Scientist: An arginine in a target loop meets two of this nanobody's binding loops, CDR1 and CDR2. The target is a rhodanese domain-containing protein from Burkholderiales.

Its sequence is: MSTEQILSTASQRAQDGQLPYRGAVTPQEAFHLIQGNAAVKLVDVRTKAERDWVGMVQIPADQHLFVQWNLYPEGKSNPQFLEQLKEVAAPGDVLLFLCRSGVRSKHAAKLATENGYANCFDIVEGFEGNKDAAGHRKTVEGWCKAGLPWVGA

The starting nanobody is: QVQLVESGGGMVQPGGSLRLSCAASGFTFSIFSMSWVRRAPGKGPEWVSTILPSGGTTSYADSVKGRFTISRDNAKNTLYLQMNSLKPEDTALYYCATYLLYDRGTSKHWGQGTQVTVSS

Predicted starting complex, target first:
């Protein structure tokens, strides 16, 4: 699967879903882009608590950015999200936004796009994905279920 | 080879309108976001507007919101910027720009620019 094919499919998902950002990629597609190109950055928008106690993706450090979408323990939106993103990412960077299950990453991709980041993608399914019928994560979807490199806490 | 060629600039009085065009070639235009960037005399580059591949989502710098409209025609590989209610502060060299992602690297492309001058 080529980069052009991934980008075309990602754009089609955004068009079909009327998404307010460049595209949506699966975890497998995101990993392919990251491996193929050092200029592609993954932006983990989970809380610090989630990184410290759940774990994180395992990718090169210079491609692994972290900017919280919500603050812990309050749970409110991070009012400095955009300022913090600007400290670590340039407008031309290809940014793949990741959260737990794909909700916060959509909001982050939208805000970044509205502020001049032209190549923002949502990583659908997130790190752990949604719960299955028994209430377990990492069993039906997400980065971890896809068997991609990750570490626990 | 990637080429971006801007046109449609010129001199206009305050309150006037101009429509800029950017002819694109050498890449699959329809799958990449396109932007307008301007450089005023003595200043660095300023982002103006971005349009996503489908054309359905657009974004603008606060300084141009409500006055400028970005659009694209993917069948003609052409990007547009409709500029209304022009102000002296809009005087700049305007570039269309894109960031292409390859299997190994990105490349930033912009053309030679088209001059817009707003003065009495």
């Amino acid at each position: 699967m080529s980069t052009e094919q991934i980008l075309s499919t990602a754009s089609q998902r955004a068009q079909d879903g009327q998404l307010p950002y460049r595209g949506a990629v699966t975890p497998q597609e995101a990993f392919h882009l990251i491996q193929g190109n050092a200029a592609v950055k993954l932006v983990d928008v989970r809380t610090k608590a989630e990184r410290d106690w759940v774990g994180m993706v395992q990718i090169p450090a210079d491609q692994h950015l972290f900017v919280q979408w919500n603050l812990y323990p309050e749970g409110k939106s991070n009012p400095q999200f955009l300022e913090q993103l600007k400290e670590v990412a340039a407008p031309g960077d290809v940014l793949l936004f990741l959260c737990r299950s794909g909700v916060r990453s959509k909001h982050a991709a939208k805000l970044a796009t509205e502020n001049g980041y032209a190549n923002c993608f949502d990583i659908v399914e997130g790190f752990e994905g949604n719960k299955d019928a028994a209430g377990h994560r990492k069993t039906v979807e997400g980065w971890c279920k896809a068997g991609l490199p990750w570490v626990g806490a | 080879q990637v080429q971006l060629v801007e046109s449609g600039g010129g001199m206009v009085q305050p309150g006037g309108s101009l429509r800029l065009s950017c002819a694109a070639s050498g890449f699959t235009f329809s799958i990449f976001s396109m932007s307008w960037v301007r450089r005023a005399p003595g200043k660095g580059p300023e982002w103006v507007s971005t349009i996503l591949p489908s054309g359905g989502t657009t974004s603008y710098a606060d300084s141009v919101k409500g006055r400028f409209t970005i659009s694209r025609d993917n069948a003609k590989n052409t990007l547009y910027l409709q500029m209304n209610s022009l102000k002296p502060e809009d005087t700049a060299l305007y570039y269309c720009a894109t960031y292409l992602l390859y299997d190994r690297g990105t490349s930033k492309h912009w053309g030679q620019g088209t001059q817009v001058t707003v003065s009495s």

Colleague: That is target Arg22, numbering sequentially along each chain. Elsewhere, the binder's CDR3 sets Leu101 against target Thr3, Leu7, Asn37, Val40 and Val94. All structures and binding effects here are computed, and none is measured. Each mutant is built on and compared with the incumbent, the best binder so far.

Scientist: What does serine 35 to valine do in CDR1?

Colleague: The modelled interface improves, and Val35 is kept. Both side chains only graze target Ala118, so the contacts don't explain the gain.

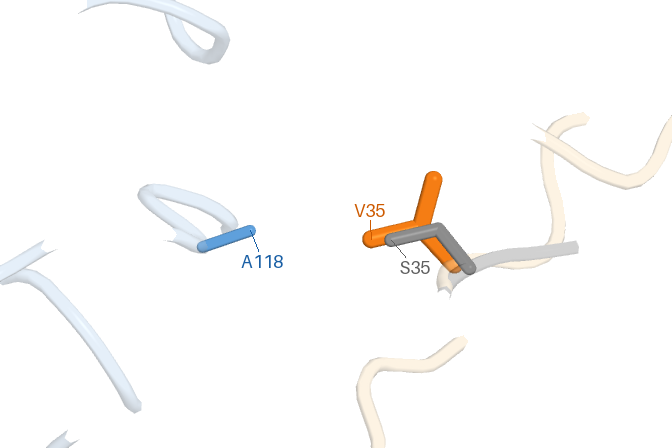
Serine 35 to valine beside target Ala118, with the old side chain gray, the new one orange and the target blue. Each close-up shows one of several predicted models, with close polar atoms joined by dashes; the description keeps to bonds found in a majority of the models.

Scientist: And valine 35 to tyrosine, with leucine 101 to arginine?

Colleague: This mutant scores far below the incumbent. It has no reliable predicted placement. A charge in Leu101's largely nonpolar surroundings could be responsible, as could a bulky ring at position 35.

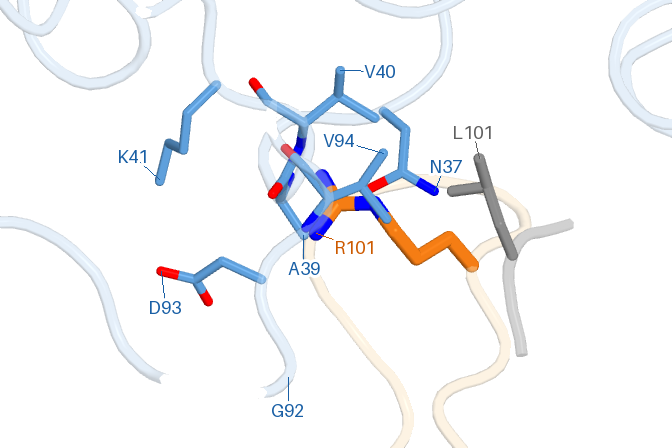
Leucine 101 to arginine, overlaid on the earlier pose, near target Asn37, Val40 and Val94.

Scientist: What about tyrosine 99 to serine and aspartate 103 to histidine, both in CDR3?

Colleague: The pair is computed to be strongly unfavorable. Tyr99 rests against target Gly92, and Asp103 hydrogen-bonds to the side chain and backbone of target Thr3. The mutant cannot be placed with confidence, so what replaces those contacts is unknown.

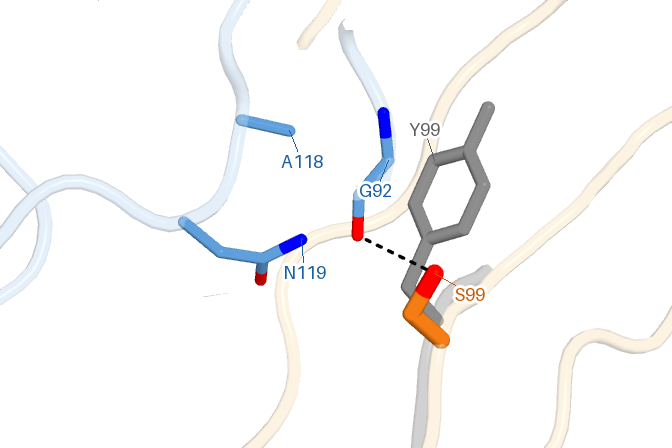
Tyrosine 99 to serine, with target Gly92, Ala118 and Asn119.

Scientist: Suppose we take tyrosine 99 to glutamate and tyrosine 102 to aspartate.

Colleague: The modelled interface deteriorates. Glu99 only brushes target Gly92, Asp93 and Asn119, and position 102 loses its backbone hydrogen bond to target Asn37. An acid near Asp93 may be repelled, though neither mutation is isolated.

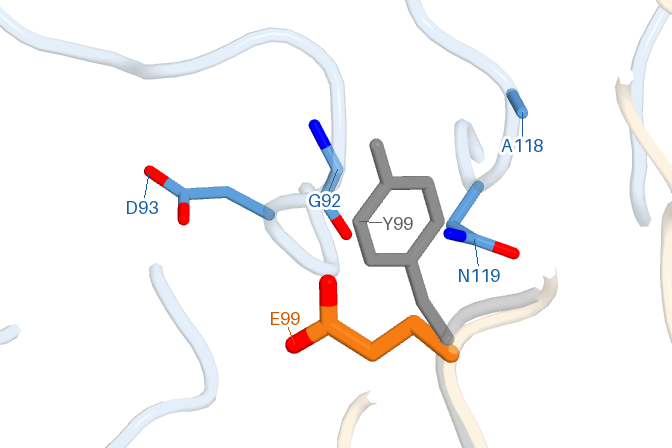
Tyrosine 99 to glutamate, with target Gly92, Asp93 and Asn119.

Scientist: How does serine 33 to phenylalanine in CDR1 fare with aspartate 103 to proline?

Colleague: It scores far below the incumbent, and no dependable binding arrangement emerges. Ser33 sits against target Ala118 and hydrogen-bonds to its backbone, while Asp103 bonds to target Thr3. Neither new side chain can form such bonds, so either could be at fault.

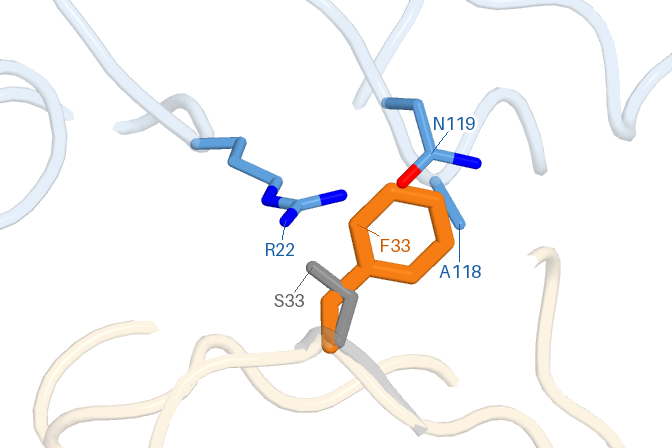
Serine 33 to phenylalanine, overlaid on the earlier pose, near target Arg22, Ala118 and Asn119.

Scientist: And threonine 57 to tyrosine in CDR2, with aspartate 103 to glutamate?

Colleague: That is computed to be favorable, and both carry forward. Tyr57 keeps threonine's contact with target Pro20, reaches Thr113 and hydrogen-bonds to Glu114. Glu103 retains the bonds to target Thr3, lies against Ser2 and Thr3, and bonds to His32 and, through its own backbone, Asn37. Binder Tyr99 also gains target Ala118. Longer reach plausibly helps, but the credit is shared.

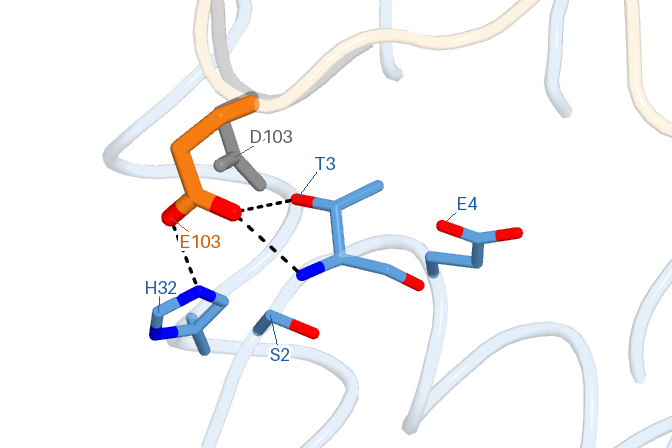
Aspartate 103 to glutamate, with target Ser2, Thr3 and His32.

Scientist: What comes of isoleucine 31 to leucine in CDR1?

Colleague: It scores above the incumbent and replaces it. Leu31 preserves the contact with target Glu4 and the backbone bond to Arg22, and adds Ser8, although binder Thr28 loses its bond to Glu4. Leucine's branching may fit this target helix better.

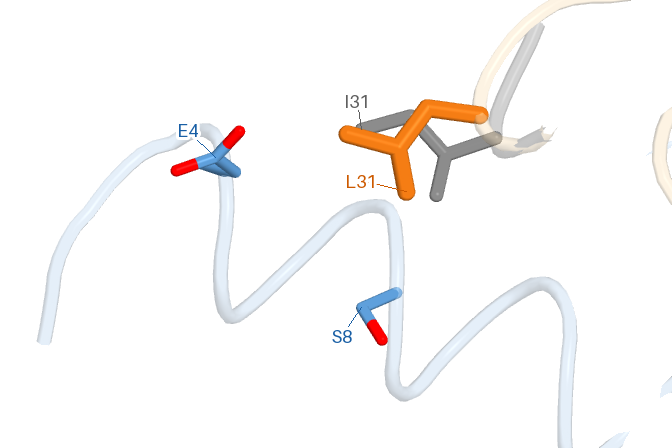
Isoleucine 31 to leucine, with target Glu4 and Ser8.

Scientist: Back in CDR3, what about tyrosine 102 to phenylalanine with glycine 105 to proline?

Colleague: The modelled interface deteriorates sharply. Both positions lose their backbone hydrogen bonds to target Asn37. Phe102 lies against target Thr3, Glu4 and Leu7, while Pro105 finds no lasting partner. Binder Leu101 and Thr106 bond to Asn37 instead, suggesting a rearranged loop, perhaps because proline restricts the backbone.

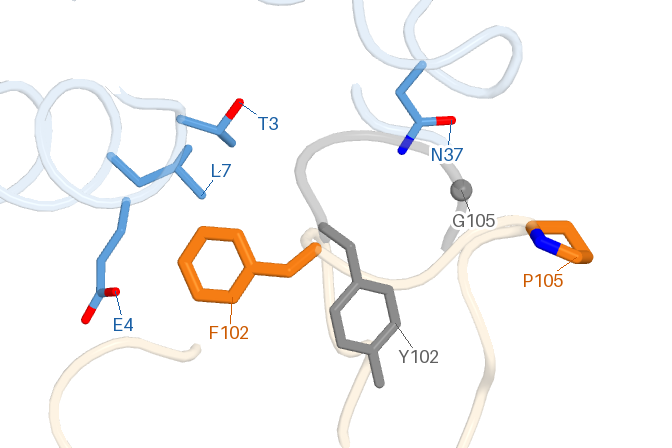
Tyrosine 102 to phenylalanine and glycine 105 to proline, with target Thr3, Glu4, Leu7 and Asn37.

Scientist: And leucine 52 to glycine in CDR2, with tyrosine 102 to isoleucine?

Colleague: This scores far below the incumbent. Glycine gives up leucine's packing against target Tyr21 and Arg22. Binder Tyr57 picks up those residues but loses its bond to target Glu114. Ile102 keeps the backbone bond to target Asn37, so the missing leucine seems the likelier cause.

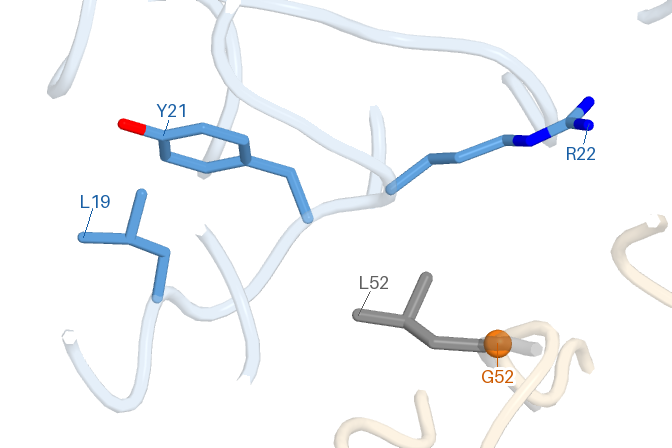
Leucine 52 to glycine, with target Leu19, Tyr21 and Arg22.

Scientist: How about phenylalanine 32 to tryptophan in CDR1?

Colleague: It is computed to be strongly unfavorable. Both rings lean on target Leu7, so the contacts offer no explanation. The larger ring may simply fit poorly.

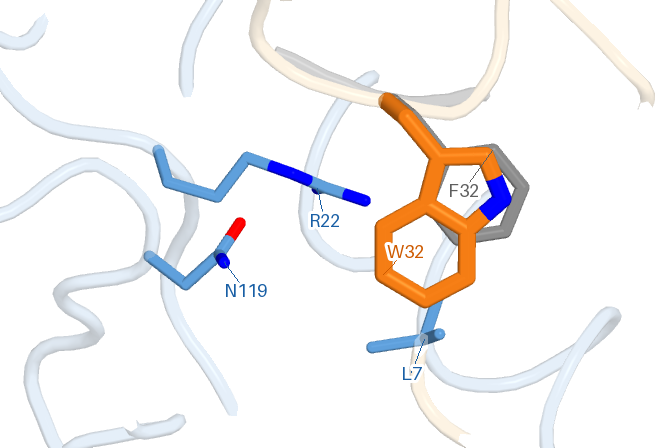
Phenylalanine 32 to tryptophan, with target Leu7, Arg22 and Asn119.

Scientist: What follows from threonine 28 to serine in CDR1, plus leucine 101 to aspartate?

Colleague: The modelled interface deteriorates greatly. Position 28 skims target Glu4 either way. Asp101 forms a salt bridge with target Arg22 and keeps Val94, but abandons Thr3, Leu7, Asn37 and Val40, and binder Glu103 loses its bonds to Thr3. A salt bridge apparently cannot replace leucine's nonpolar fit.

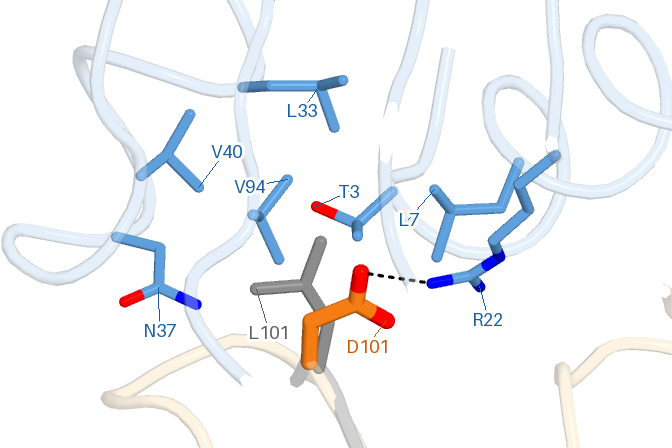
Leucine 101 to aspartate, with target Leu7, Arg22, Val40 and Val94.

Scientist: And arginine 104 to lysine in CDR3?

Colleague: It scores about level with the incumbent, which stays. Either positive side chain makes only glancing contact with target Gly36 and Asn37.

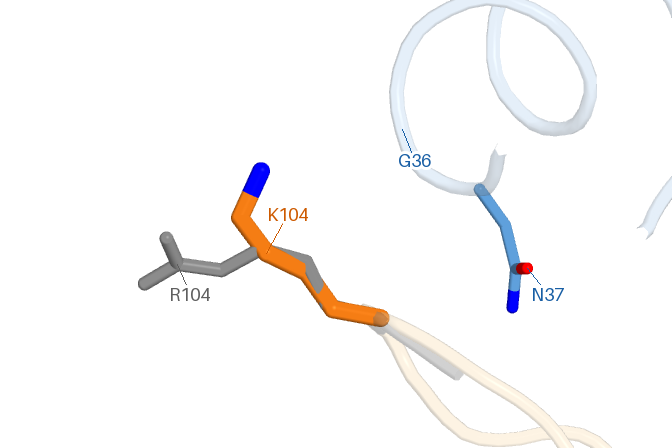
Arginine 104 to lysine, with target Gly36 and Asn37.

Scientist: In the same loop, what about tyrosine 102 to asparagine and threonine 106 to asparagine?

Colleague: They are computed to be roughly neutral, and neither is kept. Asn106 trades threonine's contact with target Ala39 for a hydrogen bond to the Gly92 backbone. Binder positions 102 and 105 lose their backbone bonds to target Asn37, among other losses. The gain may offset these.

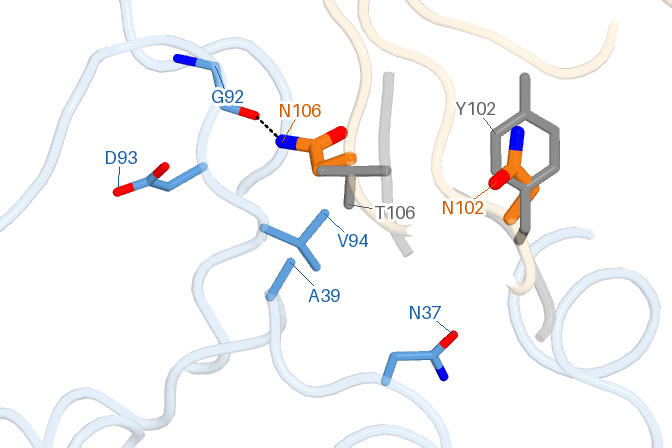
Threonine 106 to asparagine and tyrosine 102 to asparagine, with target Asn37, Ala39 and Gly92.

Scientist: Take phenylalanine 32 to methionine, with serine 59 to histidine in CDR2.

Colleague: That mutant scores far below the incumbent. Position 32 leaves target Leu7 for Arg22. His59 lies against target Thr113 and Glu114 and bonds to the backbone of Pro20 instead of Thr113. Binder Tyr57 loses Thr113 and Glu114 and turns to target Gln18. Histidine may displace it, though the lost ring at 32 could matter too.

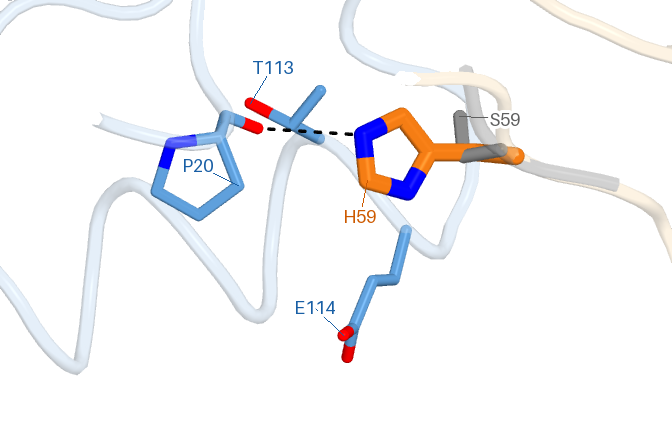
Serine 59 to histidine, with target Pro20, Thr113 and Glu114.

Scientist: And phenylalanine 32 to tyrosine, with threonine 106 to alanine?

Colleague: The modelled interface improves, making this the incumbent. Tyr32 holds the ring contact with target Leu7, while Ala106 only grazes target Asn37 and Ala39, where threonine rested against the latter. These contacts don't show why it helps, or which mutation is responsible.

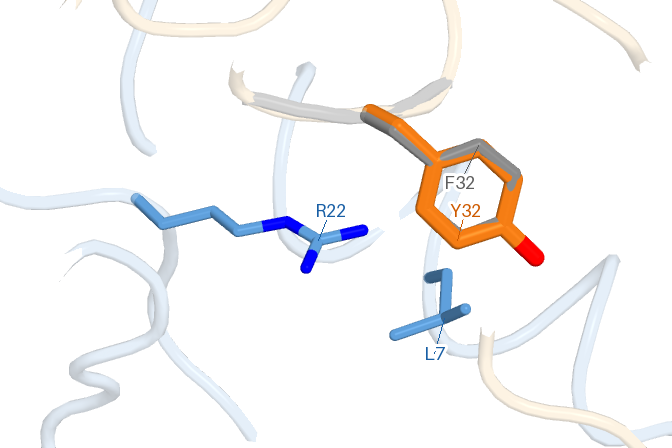
Phenylalanine 32 to tyrosine, with target Leu7 and Arg22.

Scientist: What does arginine 104 to lysine do on this background?

Colleague: The modelled interface is essentially unchanged, and Arg104 stays. Again, both residues just skirt target Gly36 and Asn37.

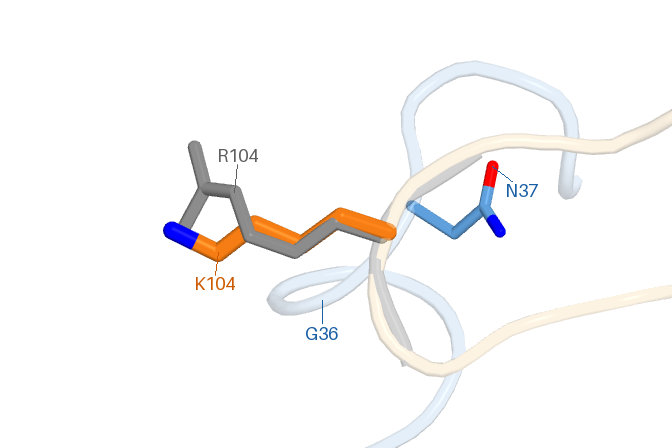
Arginine 104 to lysine, beside target Gly36 and Asn37.

Scientist: How about tyrosine 32 to glutamate with glutamate 103 to phenylalanine?

Colleague: The combination is computed to be highly unfavorable. Neither new residue holds a stable contact, so position 32 loses target Leu7, and position 103 loses target Ser2 and its bonds to Thr3. Binder Leu31 also slips off Leu7 and Ser8. Both look mismatched: an acid for a nonpolar partner, and a ring for hydrogen-bond donors.

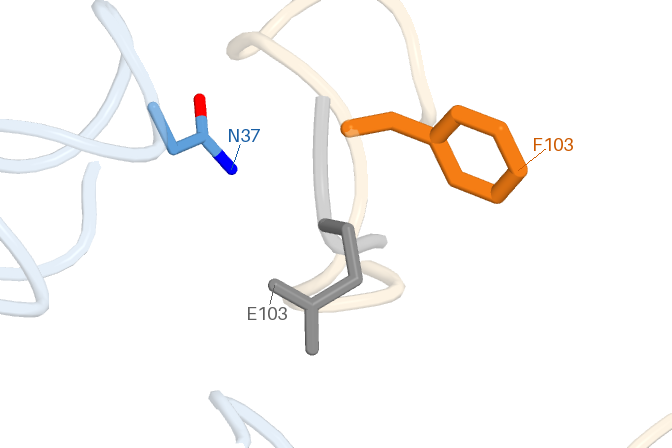
Glutamate 103 to phenylalanine, with the old binder overlaid on the new pose, near target Asn37.

Scientist: Which design is best overall?

Colleague: The one carrying Leu31, Tyr32, Val35, Tyr57, Glu103 and Ala106. It scores far above the start, with a confidently predicted interface.

Its sequence is: QVQLVESGGGMVQPGGSLRLSCAASGFTFSLYSMVWVRRAPGKGPEWVSTILPSGGYTSYADSVKGRFTISRDNAKNTLYLQMNSLKPEDTALYYCATYLLYERGASKHWGQGTQVTVSS

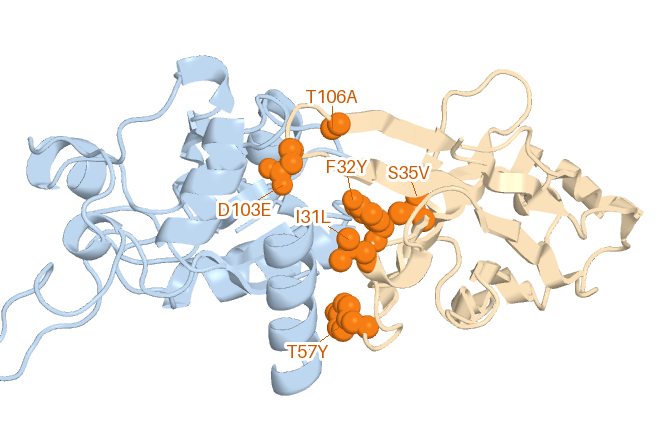
The final complex, with the target pale blue, the binder pale orange and side chains that differ from the start as orange spheres.

Scientist: So what does this target want from a binder?

Colleague: The predictions favor leucines for packing: at 101 among target Leu7, Val40 and Val94, at 52 against target Tyr21 and Arg22, and at 31 along the target's first helix. They favor a single aromatic ring at 32 beside target Leu7, Tyr99 against target Gly92 and Ala118, and valine at 35. For hydrogen bonds, they favor Glu103 at target Thr3, Tyr57 at target Glu114, small serines at 33 and 59 against the target backbone, and a CDR3 backbone that meets target Asn37. Position 104 accepts arginine or lysine.

They disfavor tryptophan at 32. From paired mutations, where blame is less certain, they also argue against charge at 101, removing the ring at 32 or 99, glycine at 52, bulk at 33, 35 or 59, losing the acid at 103, and proline at 105.